Researcher: What are the two sequences, and what is the target?

Modeller: The target is a DUF1795 domain-containing protein from Methanobacteriaceae, possibly one domain of it. The binder is a 77-residue minibinder.

Target sequence: MAPQHYDENGISFNYPANWKTGVITDLPGAVVGISESGNVDVKIFKKQMPADSNLETVYNDSLTNQTIELDEYGYQQISSKTITVDGVRTYENIYQTGKNSTQTRQKIRQVWLEKNGYIYTIICTVIPPEDFPEKNMAFDEIINSFHVS

Starting binder sequence: MSEEEKKEELKRLIQEAFAEIVEENPSLKNFFPVIAVDKVADYILNGGKLTPEEAINDLVKDEEVLEKLLEKVKEKQ

Structure prediction before any mutation:
Amino acid sequence: MAPQHYDENGISFNYPANWKTGVITDLPGAVVGISESGNVDVKIFKKQMPADSNLETVYNDSLTNQTIELDEYGYQQISSKTITVDGVRTYENIYQTGKNSTQTRQKIRQVWLEKNGYIYTIICTVIPPEDFPEKNMAFDEIINSFHVS
Amino acid sequence: MSEEEKKEELKRLIQEAFAEIVEENPSLKNFFPVIAVDKVADYILNGGKLTPEEAINDLVKDEEVLEKLLEKVKEKQ
Repeated sequence: MAPQHYDENGISFNYPANWKTGVITDLPGAVVGISESGNVDVKIFKKQMPADSNLETVYNDSLTNQTIELDEYGYQQISSKTITVDGVRTYENIYQTGKNSTQTRQKIRQVWLEKNGYIYTIICTVIPPEDFPEKNMAFDEIINSFHVS
Repeated sequence: MSEEEKKEELKRLIQEAFAEIVEENPSLKNFFPVIAVDKVADYILNGGKLTPEEAINDLVKDEEVLEKLLEKVKEKQ
């Protein structure tokens, strides 16, 4: 089936035919969320670039904060690198959480990009982490088609 | 107060609790599913039982984080 197309709130992207858009507008900075299920989704956040800062600094600070904030949930960094999205250099972090029997094992792919003075964060989640190779194809479709108007 | 009005009030409390959790630990926003507020409200109104169509991850993607959320909502009631 043909992919679906989102074009609202100053952003656009393509996403899988069987995924649904949902409402996460009540969280600070939330733009839109799309999901296959409670186990597989993508959330997009937007915030203004802090004065006297840049994307690299914001990204590195975010990595440091994630390590501290998610330590009790068993945070394990898998990769941190740059990729190109919407014609610009972006930062990508992939990590996994969940170490105790009461904690959900999940794998998260995050991309930070800057456009027009705003930071956009694309947060892709899969449960369990073993499904990541299969579901990552959908994340690639969304990320590789992401555009800021 | 109608049942619809009760659910909307509960959803407001759940939203406040989400915001408090994220304020205390910003990385936990990654653990919230796309449509968690409506589903958590239904879960609470159903006496803490999932419907046959629901999984825990439809509410919050971590059982410990869900417990935090529910405790905060209870404190507001």

Researcher: Where does the binder sit?

Modeller: Mostly on target strands and the loops beside them. The binder's second helix and the loop after it do much of the work: binder Phe31 packs on target Leu70, Tyr73, Thr97 and Gln106, and binder Ser27 hydrogen-bonds to target Glu69. Further along, binder Lys61 forms a salt bridge with target Asp41. These structures, and every change in binding reported here, come from a computational model; nobody has observed them in an experiment.

Researcher: The first trial combines Gln15Ile, Val22Lys, Asn25Asp and Phe32His. How does it fare?

Modeller: Gln15Ile + Val22Lys + Asn25Asp + Phe32His is a far poorer predicted binder, so the starting design remains the parent sequence. Lys22 does gain a salt bridge with target Asp26. But the pose shifts, Ser27 loses its hydrogen bonds to Glu69, and residue 32 loses its backbone hydrogen bond to Lys43. Asn25 had held the backbone of Glu69 through its side chain; Asp25 has no steady contact. Negative charge near Glu69 may contribute, though the four substitutions can't be separated.

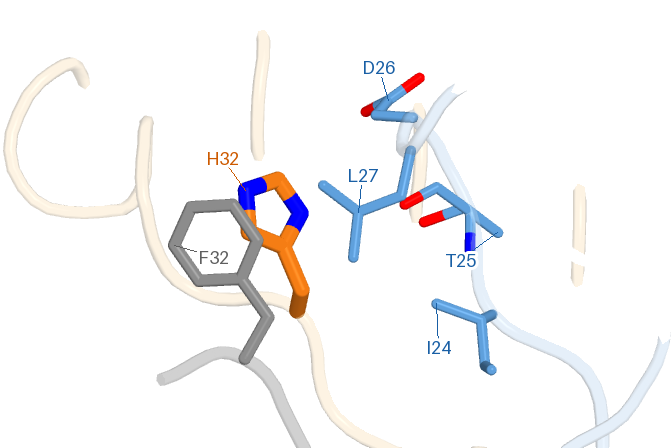
Phe32His, with the old side chain in gray, the new one in orange and target residues Ile24, Thr25, Asp26 and Leu27 in blue. Only one of the repeated predictions is pictured each time, with dashes for its possible hydrogen bonds; the text goes by what most predictions agree on, which may be fewer bonds.

Researcher: Next come Gln15Glu, Phe18Tyr, Ile35Ala and Lys61Arg, on the same parent.

Modeller: Gln15Glu + Phe18Tyr + Ile35Ala + Lys61Arg is a better predicted binder and becomes the parent sequence. Arg61 keeps the salt bridge with target Asp41 and adds a side-chain hydrogen bond to the backbone of Gly38. On the first helix, Glu15 now packs on Pro28, and Tyr18 on Leu27 and Pro28. Residue 35, in the loop, makes only slight contact before and after. Arginine's larger polar group probably suits the spot beside Asp41, but no single substitution can claim the gain.

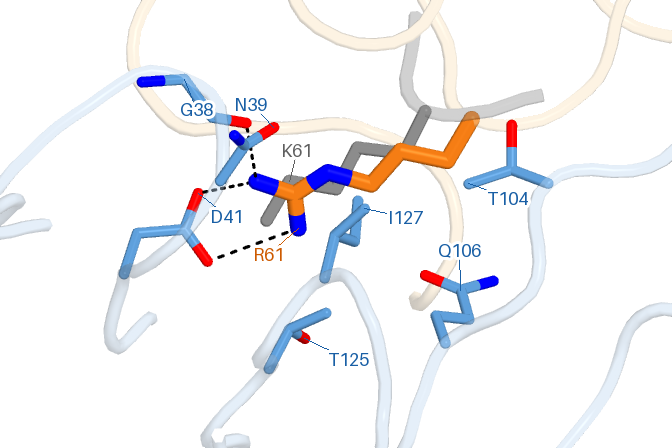
Lys61Arg, shown with target residues Gly38, Asn39, Asp41, Thr104, Gln106, Thr125 and Ile127.

Researcher: Now Phe32Tyr and Val34Ile, two neighbours in the loop after the second helix.

Modeller: Phe32Tyr + Val34Ile is predicted to diminish binding by a large margin; the parent sequence stands. Tyr32 still packs on target Leu27 but loses the backbone hydrogen bond to Lys43. Ile34 touches more of the target than Val34 did, adding Gly22 and Ile34, yet loses its own backbone hydrogen bond to Asp41. The extra bulk may disturb how this loop lies on the strands. If so, more packing doesn't make up for it.

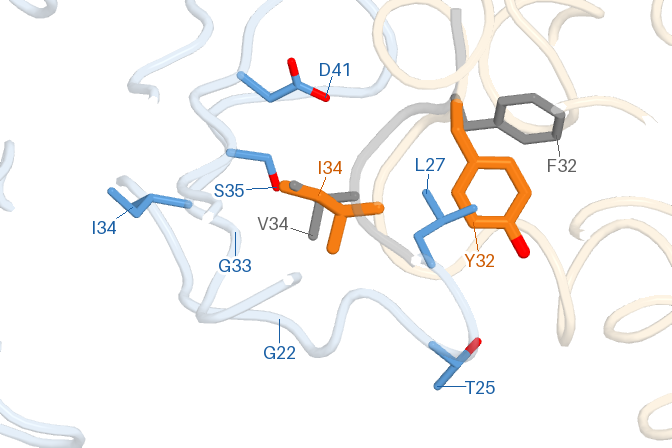
Val34Ile and Phe32Tyr, beside target residues Gly22, Thr25, Leu27, Gly33, Ile34, Ser35 and Asp41.

Researcher: What about Ala36Val with Val37Gly, at the start of the third helix?

Modeller: Ala36Val + Val37Gly is also a far poorer predicted binder, and the parent sequence doesn't change. In the parent, both residues make backbone hydrogen bonds to target Asp26, and Val37 packs on it too. Both lose all steady contact. Glycine is flexible and has no side chain to pack, which may loosen this turn; the trial can't say how much Val36 adds to the harm.

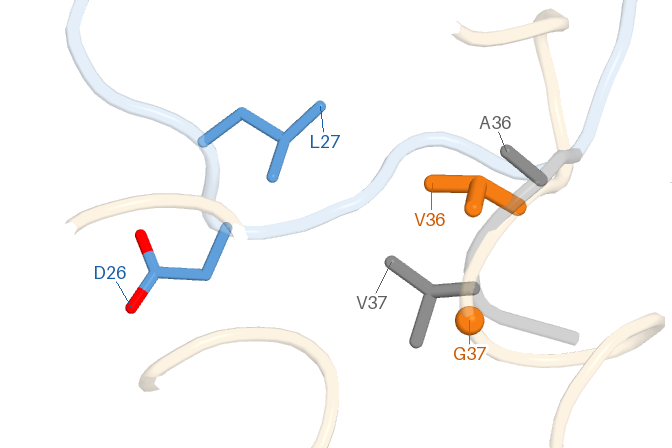
Val37Gly and Ala36Val, near target residues Asp26 and Leu27.

Researcher: Tyr18Leu and Phe31Ala both trim an aromatic side chain. What happens?

Modeller: Tyr18Leu + Phe31Ala is predicted to diminish binding greatly, and the parent sequence is kept. Phe31 packs on target Leu70, Tyr73 and Thr97; Ala31 reaches none of them steadily. Leu18 makes only slight contact with Leu27, where Tyr18 packed on both Leu27 and Pro28. The likely cause is lost hydrophobic and aromatic surface, at one position or both.

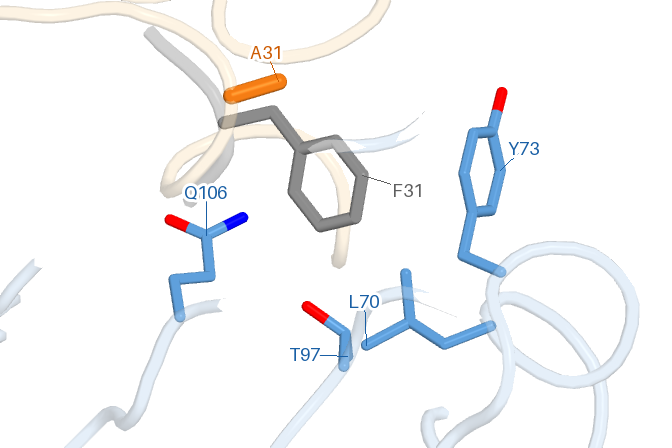
Phe31Ala, with target residues Leu70, Tyr73, Thr97 and Gln106.

Researcher: The next trial has four: Glu15Phe, Tyr18Trp, Phe31Arg and Glu63Gln.

Modeller: Glu15Phe + Tyr18Trp + Phe31Arg + Glu63Gln is a far poorer predicted binder, so the parent sequence carries on. The model can't place this variant with confidence, so its new contacts are unknown. What is at stake is clearer: Phe31's packing, the first helix's contacts with Leu27 and Pro28, and a backbone-to-backbone hydrogen bond between Glu63 and target Thr102. Putting a charged arginine where Phe31 meets Leu70 and Tyr73 is a plausible problem, but not an isolated one.

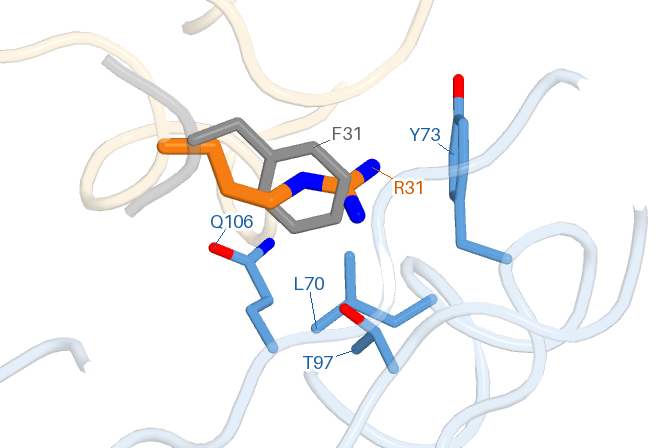
Phe31Arg laid onto the earlier design's pose, with target residues Leu70, Tyr73, Thr97 and Gln106.

Researcher: And Pro33Lys with Asp62Tyr?

Modeller: Pro33Lys + Asp62Tyr is predicted to diminish binding strongly; the parent sequence holds. Again there is no reliable placement for the variant. Pro33 sits in the loop with light contact to target Leu27, Asp41 and Lys43, while Asp62 packs on Tyr73 and Gln103. Lys33 would bring positive charge near Lys43, a possible penalty, although Asp41 is also close. The contacts don't settle which substitution matters more.

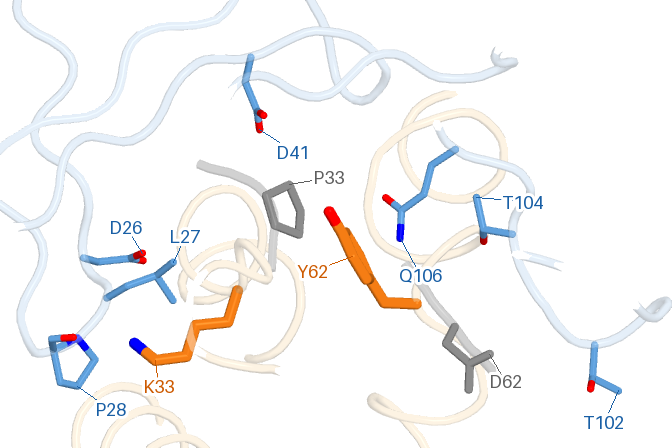
Asp62Tyr and Pro33Lys laid onto the earlier design's pose, around target residues Asp26, Leu27, Pro28, Asp41, Thr102, Thr104 and Gln106.

Researcher: Then two alanines, Asn57Ala and Glu63Ala.

Modeller: Asn57Ala + Glu63Ala is a far poorer predicted binder, and the parent sequence is unchanged. Asn57, in a loop, hydrogen-bonds to target Asn39 and packs on Ile127. Alanine can't make that side-chain hydrogen bond, which may account for part of the loss. Glu63 bonds to Thr102 through its backbone, which alanine also has, so its role is harder to read. The variant's own pose is uncertain.

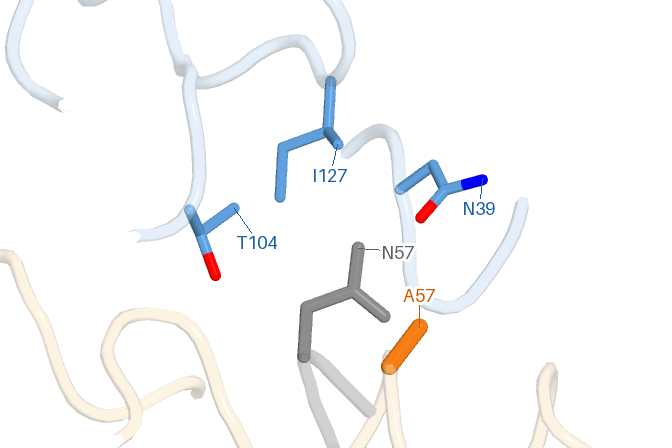
Asn57Ala laid onto the earlier design's pose, with target residues Asn39, Thr104 and Ile127.

Researcher: Tyr18Arg and Asn25Tyr come next. Does either position tolerate the swap?

Modeller: Together, Tyr18Arg + Asn25Tyr is predicted to diminish binding by a wide margin, so the parent sequence remains. Asn25 uses its side chain to hydrogen-bond to the backbone of target Glu69, and tyrosine is much larger, so it probably can't fill the same role. Tyr18 packs on Leu27 and Pro28, where arginine would bring charge. The model finds no trustworthy pose, and the two effects stay entangled.

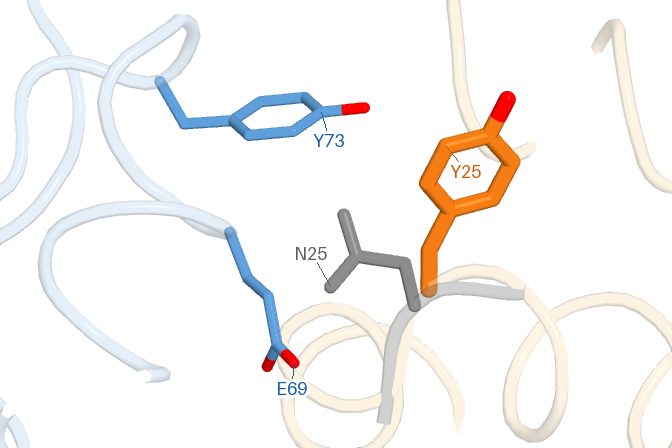
Asn25Tyr laid onto the earlier design's pose, with target residues Glu69 and Tyr73.

Researcher: Ala35Ile restores the original residue at 35, and Glu64Ile removes a charge. What is the result?

Modeller: Ala35Ile + Glu64Ile is a poorer predicted binder, a plain loss, and the parent sequence stays. Ile35 gains packing on target Gly38, and Ile64 no longer places a negative charge near Glu72. Both look helpful locally. Meanwhile Glu15 and Tyr18 lose their packing on Leu27 and Pro28. Perhaps the bulkier residue 35 displaces the first helix, but the contacts don't prove it.

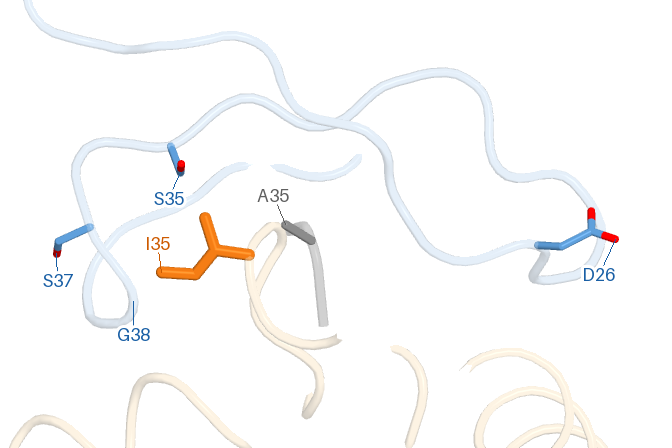
Ala35Ile, near target residues Asp26, Ser35, Ser37 and Gly38.

Researcher: Asn25Tyr appears again, this time with Phe31Trp.

Modeller: Asn25Tyr + Phe31Trp is a far poorer predicted binder, leaving the parent sequence in place. Trp31 is aromatic like Phe31 but larger, and may not fit among target Leu70, Tyr73 and Thr97. Asn25's hydrogen bond to Glu69 is at risk as well. With no confident placement, neither idea can be checked against new contacts.

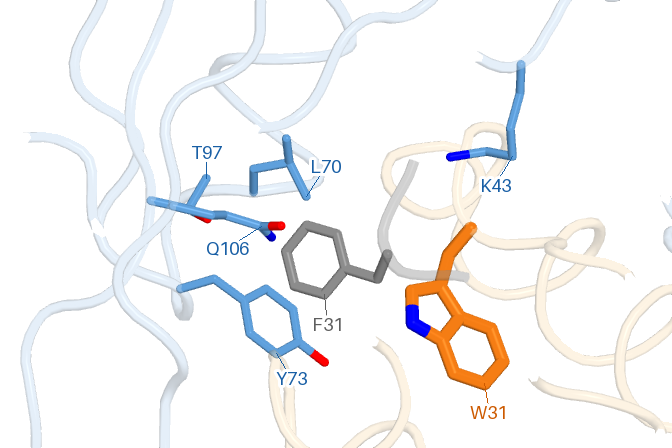
Phe31Trp laid onto the earlier design's pose, with target residues Lys43, Leu70, Tyr73, Thr97 and Gln106.

Researcher: Phe31Tyr is a gentler change. It is paired with Ala35Phe.

Modeller: Phe31Tyr + Ala35Phe is still predicted to diminish binding by a large amount, and the parent sequence is retained. The pose shifts, neither new side chain finds a steady partner, and the first helix loses its packing on target Leu27 and Pro28. Tyr31 adds a polar hydroxyl and Phe35 adds bulk; either could be responsible.

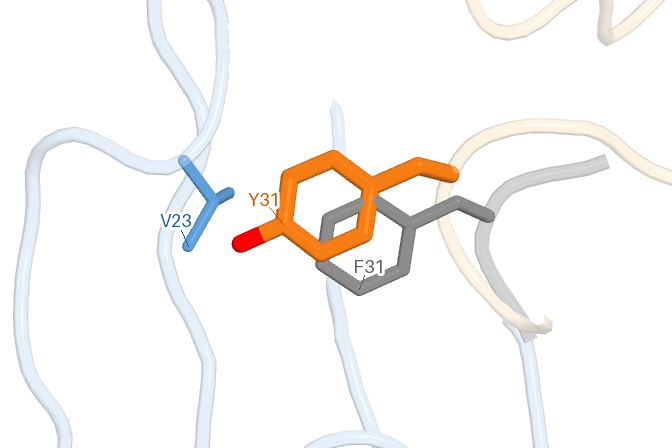
Phe31Tyr, with the old binder laid onto the new pose near target residue Val23.

Researcher: On the second helix, Leu28His and Lys29Glu go in together.

Modeller: Leu28His + Lys29Glu is predicted to boost binding, and this variant becomes the parent sequence. Lys29 packed on target Phe45. Glu29 keeps that packing and adds a salt bridge and a backbone hydrogen bond to Lys43. His28 packs on Tyr73, as Leu28 did. The likeliest reason is charge: a negative side chain suits a site near a lysine better than a positive one.

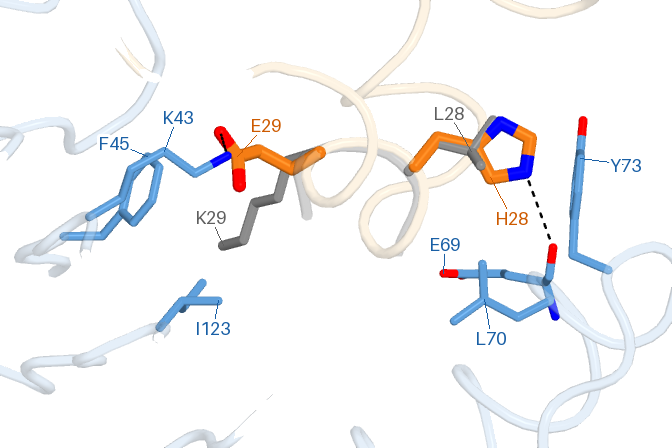
Lys29Glu and Leu28His, with target residues Lys43, Phe45, Glu69, Leu70, Tyr73 and Ile123.

Researcher: On the new parent, Asn30Phe, Phe31Lys, Asp58Tyr and Arg61Asp.

Modeller: Asn30Phe + Phe31Lys + Asp58Tyr + Arg61Asp is a far poorer predicted binder; the parent sequence stays put. Arg61 pairs with target Asp41, and Asp61 would set two negative charges against each other, a likely source of harm. Asn30's hydrogen bond to Tyr95 and Phe31's packing on Leu70 and Tyr73 are also in question. No confident pose exists to apportion the damage.

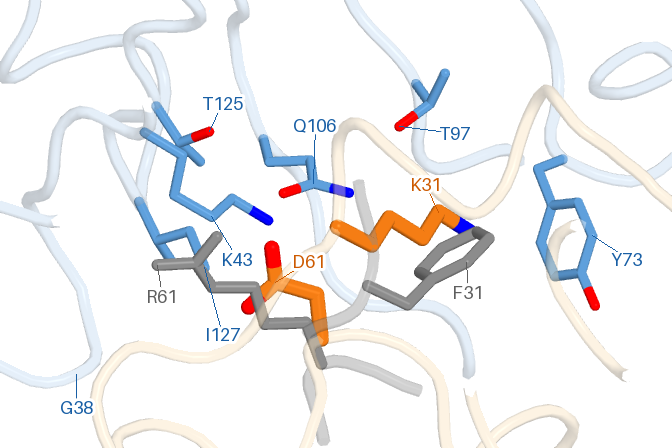
Arg61Asp and Phe31Lys laid onto the earlier design's pose, with target residues Gly38, Lys43, Tyr73, Thr97, Gln106, Thr125 and Ile127.

Researcher: His28Tyr and Val65Ile both add bulk facing Tyr73. Does that help?

Modeller: His28Tyr + Val65Ile leaves predicted binding about the same, so the parent sequence is not replaced. Tyr28 packs on target Leu70 as well as Tyr73, and Ile65, on the fourth helix, now packs on Tyr73 where Val65 made only slight contact. The added contact brings no predicted gain, and the contacts don't show why.

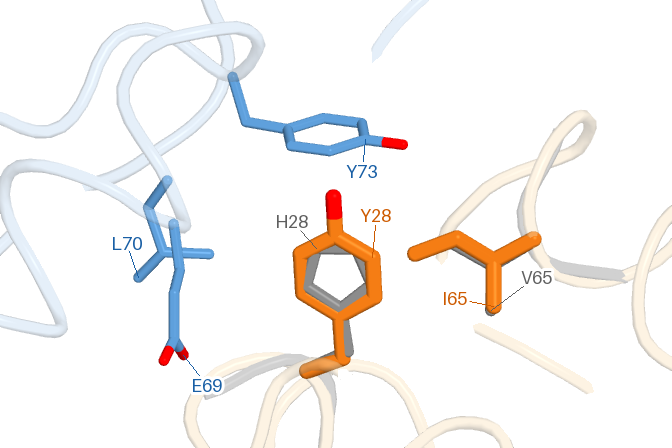
His28Tyr and Val65Ile, beside target residues Glu69, Leu70 and Tyr73.

Researcher: Tyr18Phe, Glu29Lys, Phe31Ile and Arg61His form the next set.

Modeller: Tyr18Phe + Glu29Lys + Phe31Ile + Arg61His is predicted to diminish binding severely, and the parent sequence persists. Lys29 gives up the salt bridge with target Lys43 and puts like charges together. Ile31 lacks an aromatic ring, and His61 is shorter than arginine and less reliably charged opposite Asp41. Any of these could hurt; the uncertain pose can't rank them.

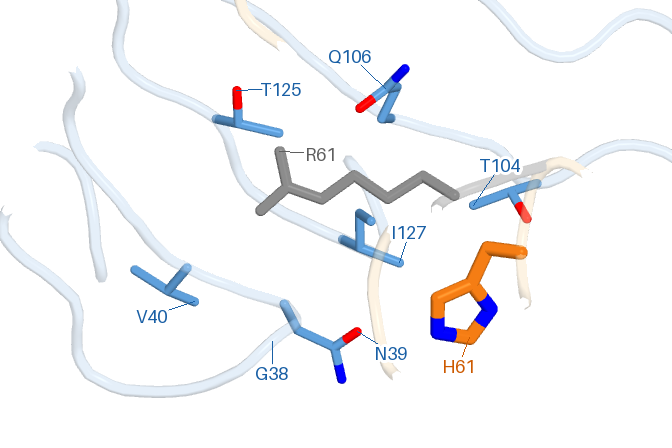
Arg61His laid onto the earlier design's pose, with target residues Gly38, Asn39, Val40, Thr104, Gln106, Thr125 and Ile127.

Researcher: His28Leu returns position 28 to its original residue, alongside Ala55Ser.

Modeller: His28Leu + Ala55Ser is a better predicted binder and becomes the parent sequence. Leu28 packs on target Tyr73, as His28 did, and Ser55 only grazes Asn39. Nearby, Asn30 gains a hydrogen bond to Gln110 and packing on Ile123, while Glu29 loses its salt bridge with Lys43. A hydrophobic residue may suit Tyr73 slightly better, but the direct contacts hardly explain the gain.

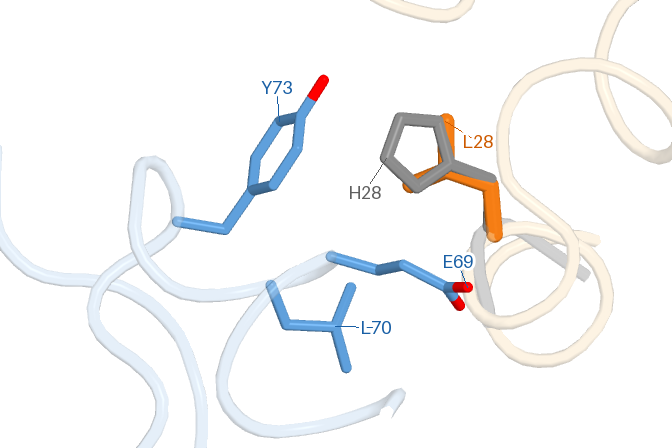
His28Leu, with target residues Glu69, Leu70 and Tyr73.

Researcher: Which design ends up best?

Modeller: This last one, a far better predicted binder than the start. It carries Gln15Glu, Phe18Tyr, Lys29Glu, Ile35Ala, Ala55Ser and Lys61Arg.

Final binder sequence: MSEEEKKEELKRLIEEAYAEIVEENPSLENFFPVAAVDKVADYILNGGKLTPEESINDLVRDEEVLEKLLEKVKEKQ

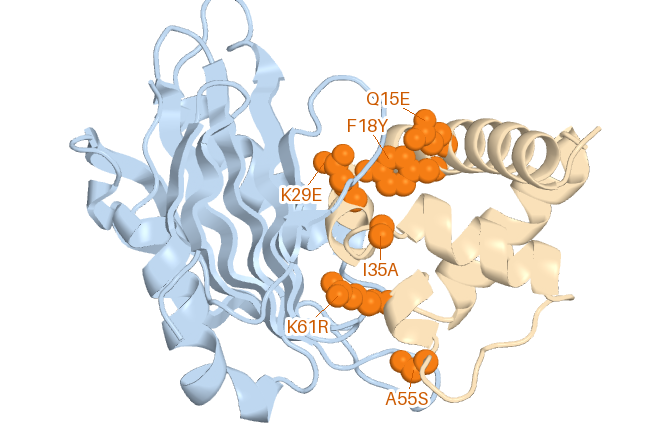
The whole final complex, with the target in pale blue, the binder in pale orange and the side chains that differ from the start as orange spheres.

Researcher: So what does this target want from a binder?

Modeller: The predictions favor phenylalanine at 31, against target Leu70, Tyr73 and Thr97. Alanine, arginine, tryptophan, tyrosine, lysine and isoleucine all accompany large predicted losses, though always with other substitutions. Tyrosine at 18 looks similar: it packs on Leu27, and each replacement sits in a losing set.

Charge should complement the target. Arginine at 61 faces Asp41, and glutamate at 29 lies near Lys43 and, in the final model, pairs with Lys47. Asn25 and Asn57 are best kept for their side-chain hydrogen bonds to the backbone of Glu69 and to Asn39.

Position 28 is more forgiving: leucine, histidine and tyrosine all pack on Tyr73, with leucine in the best design. The loop from 32 to 37 seems to want its small or original residues, such as Val34 and Ala35. What to avoid is extra bulk there, charge in the Phe31 site, and like charges facing Asp41 or Lys43. Since every trial combines substitutions, these remain preferences of the model, and whether any design truly binds is unknown.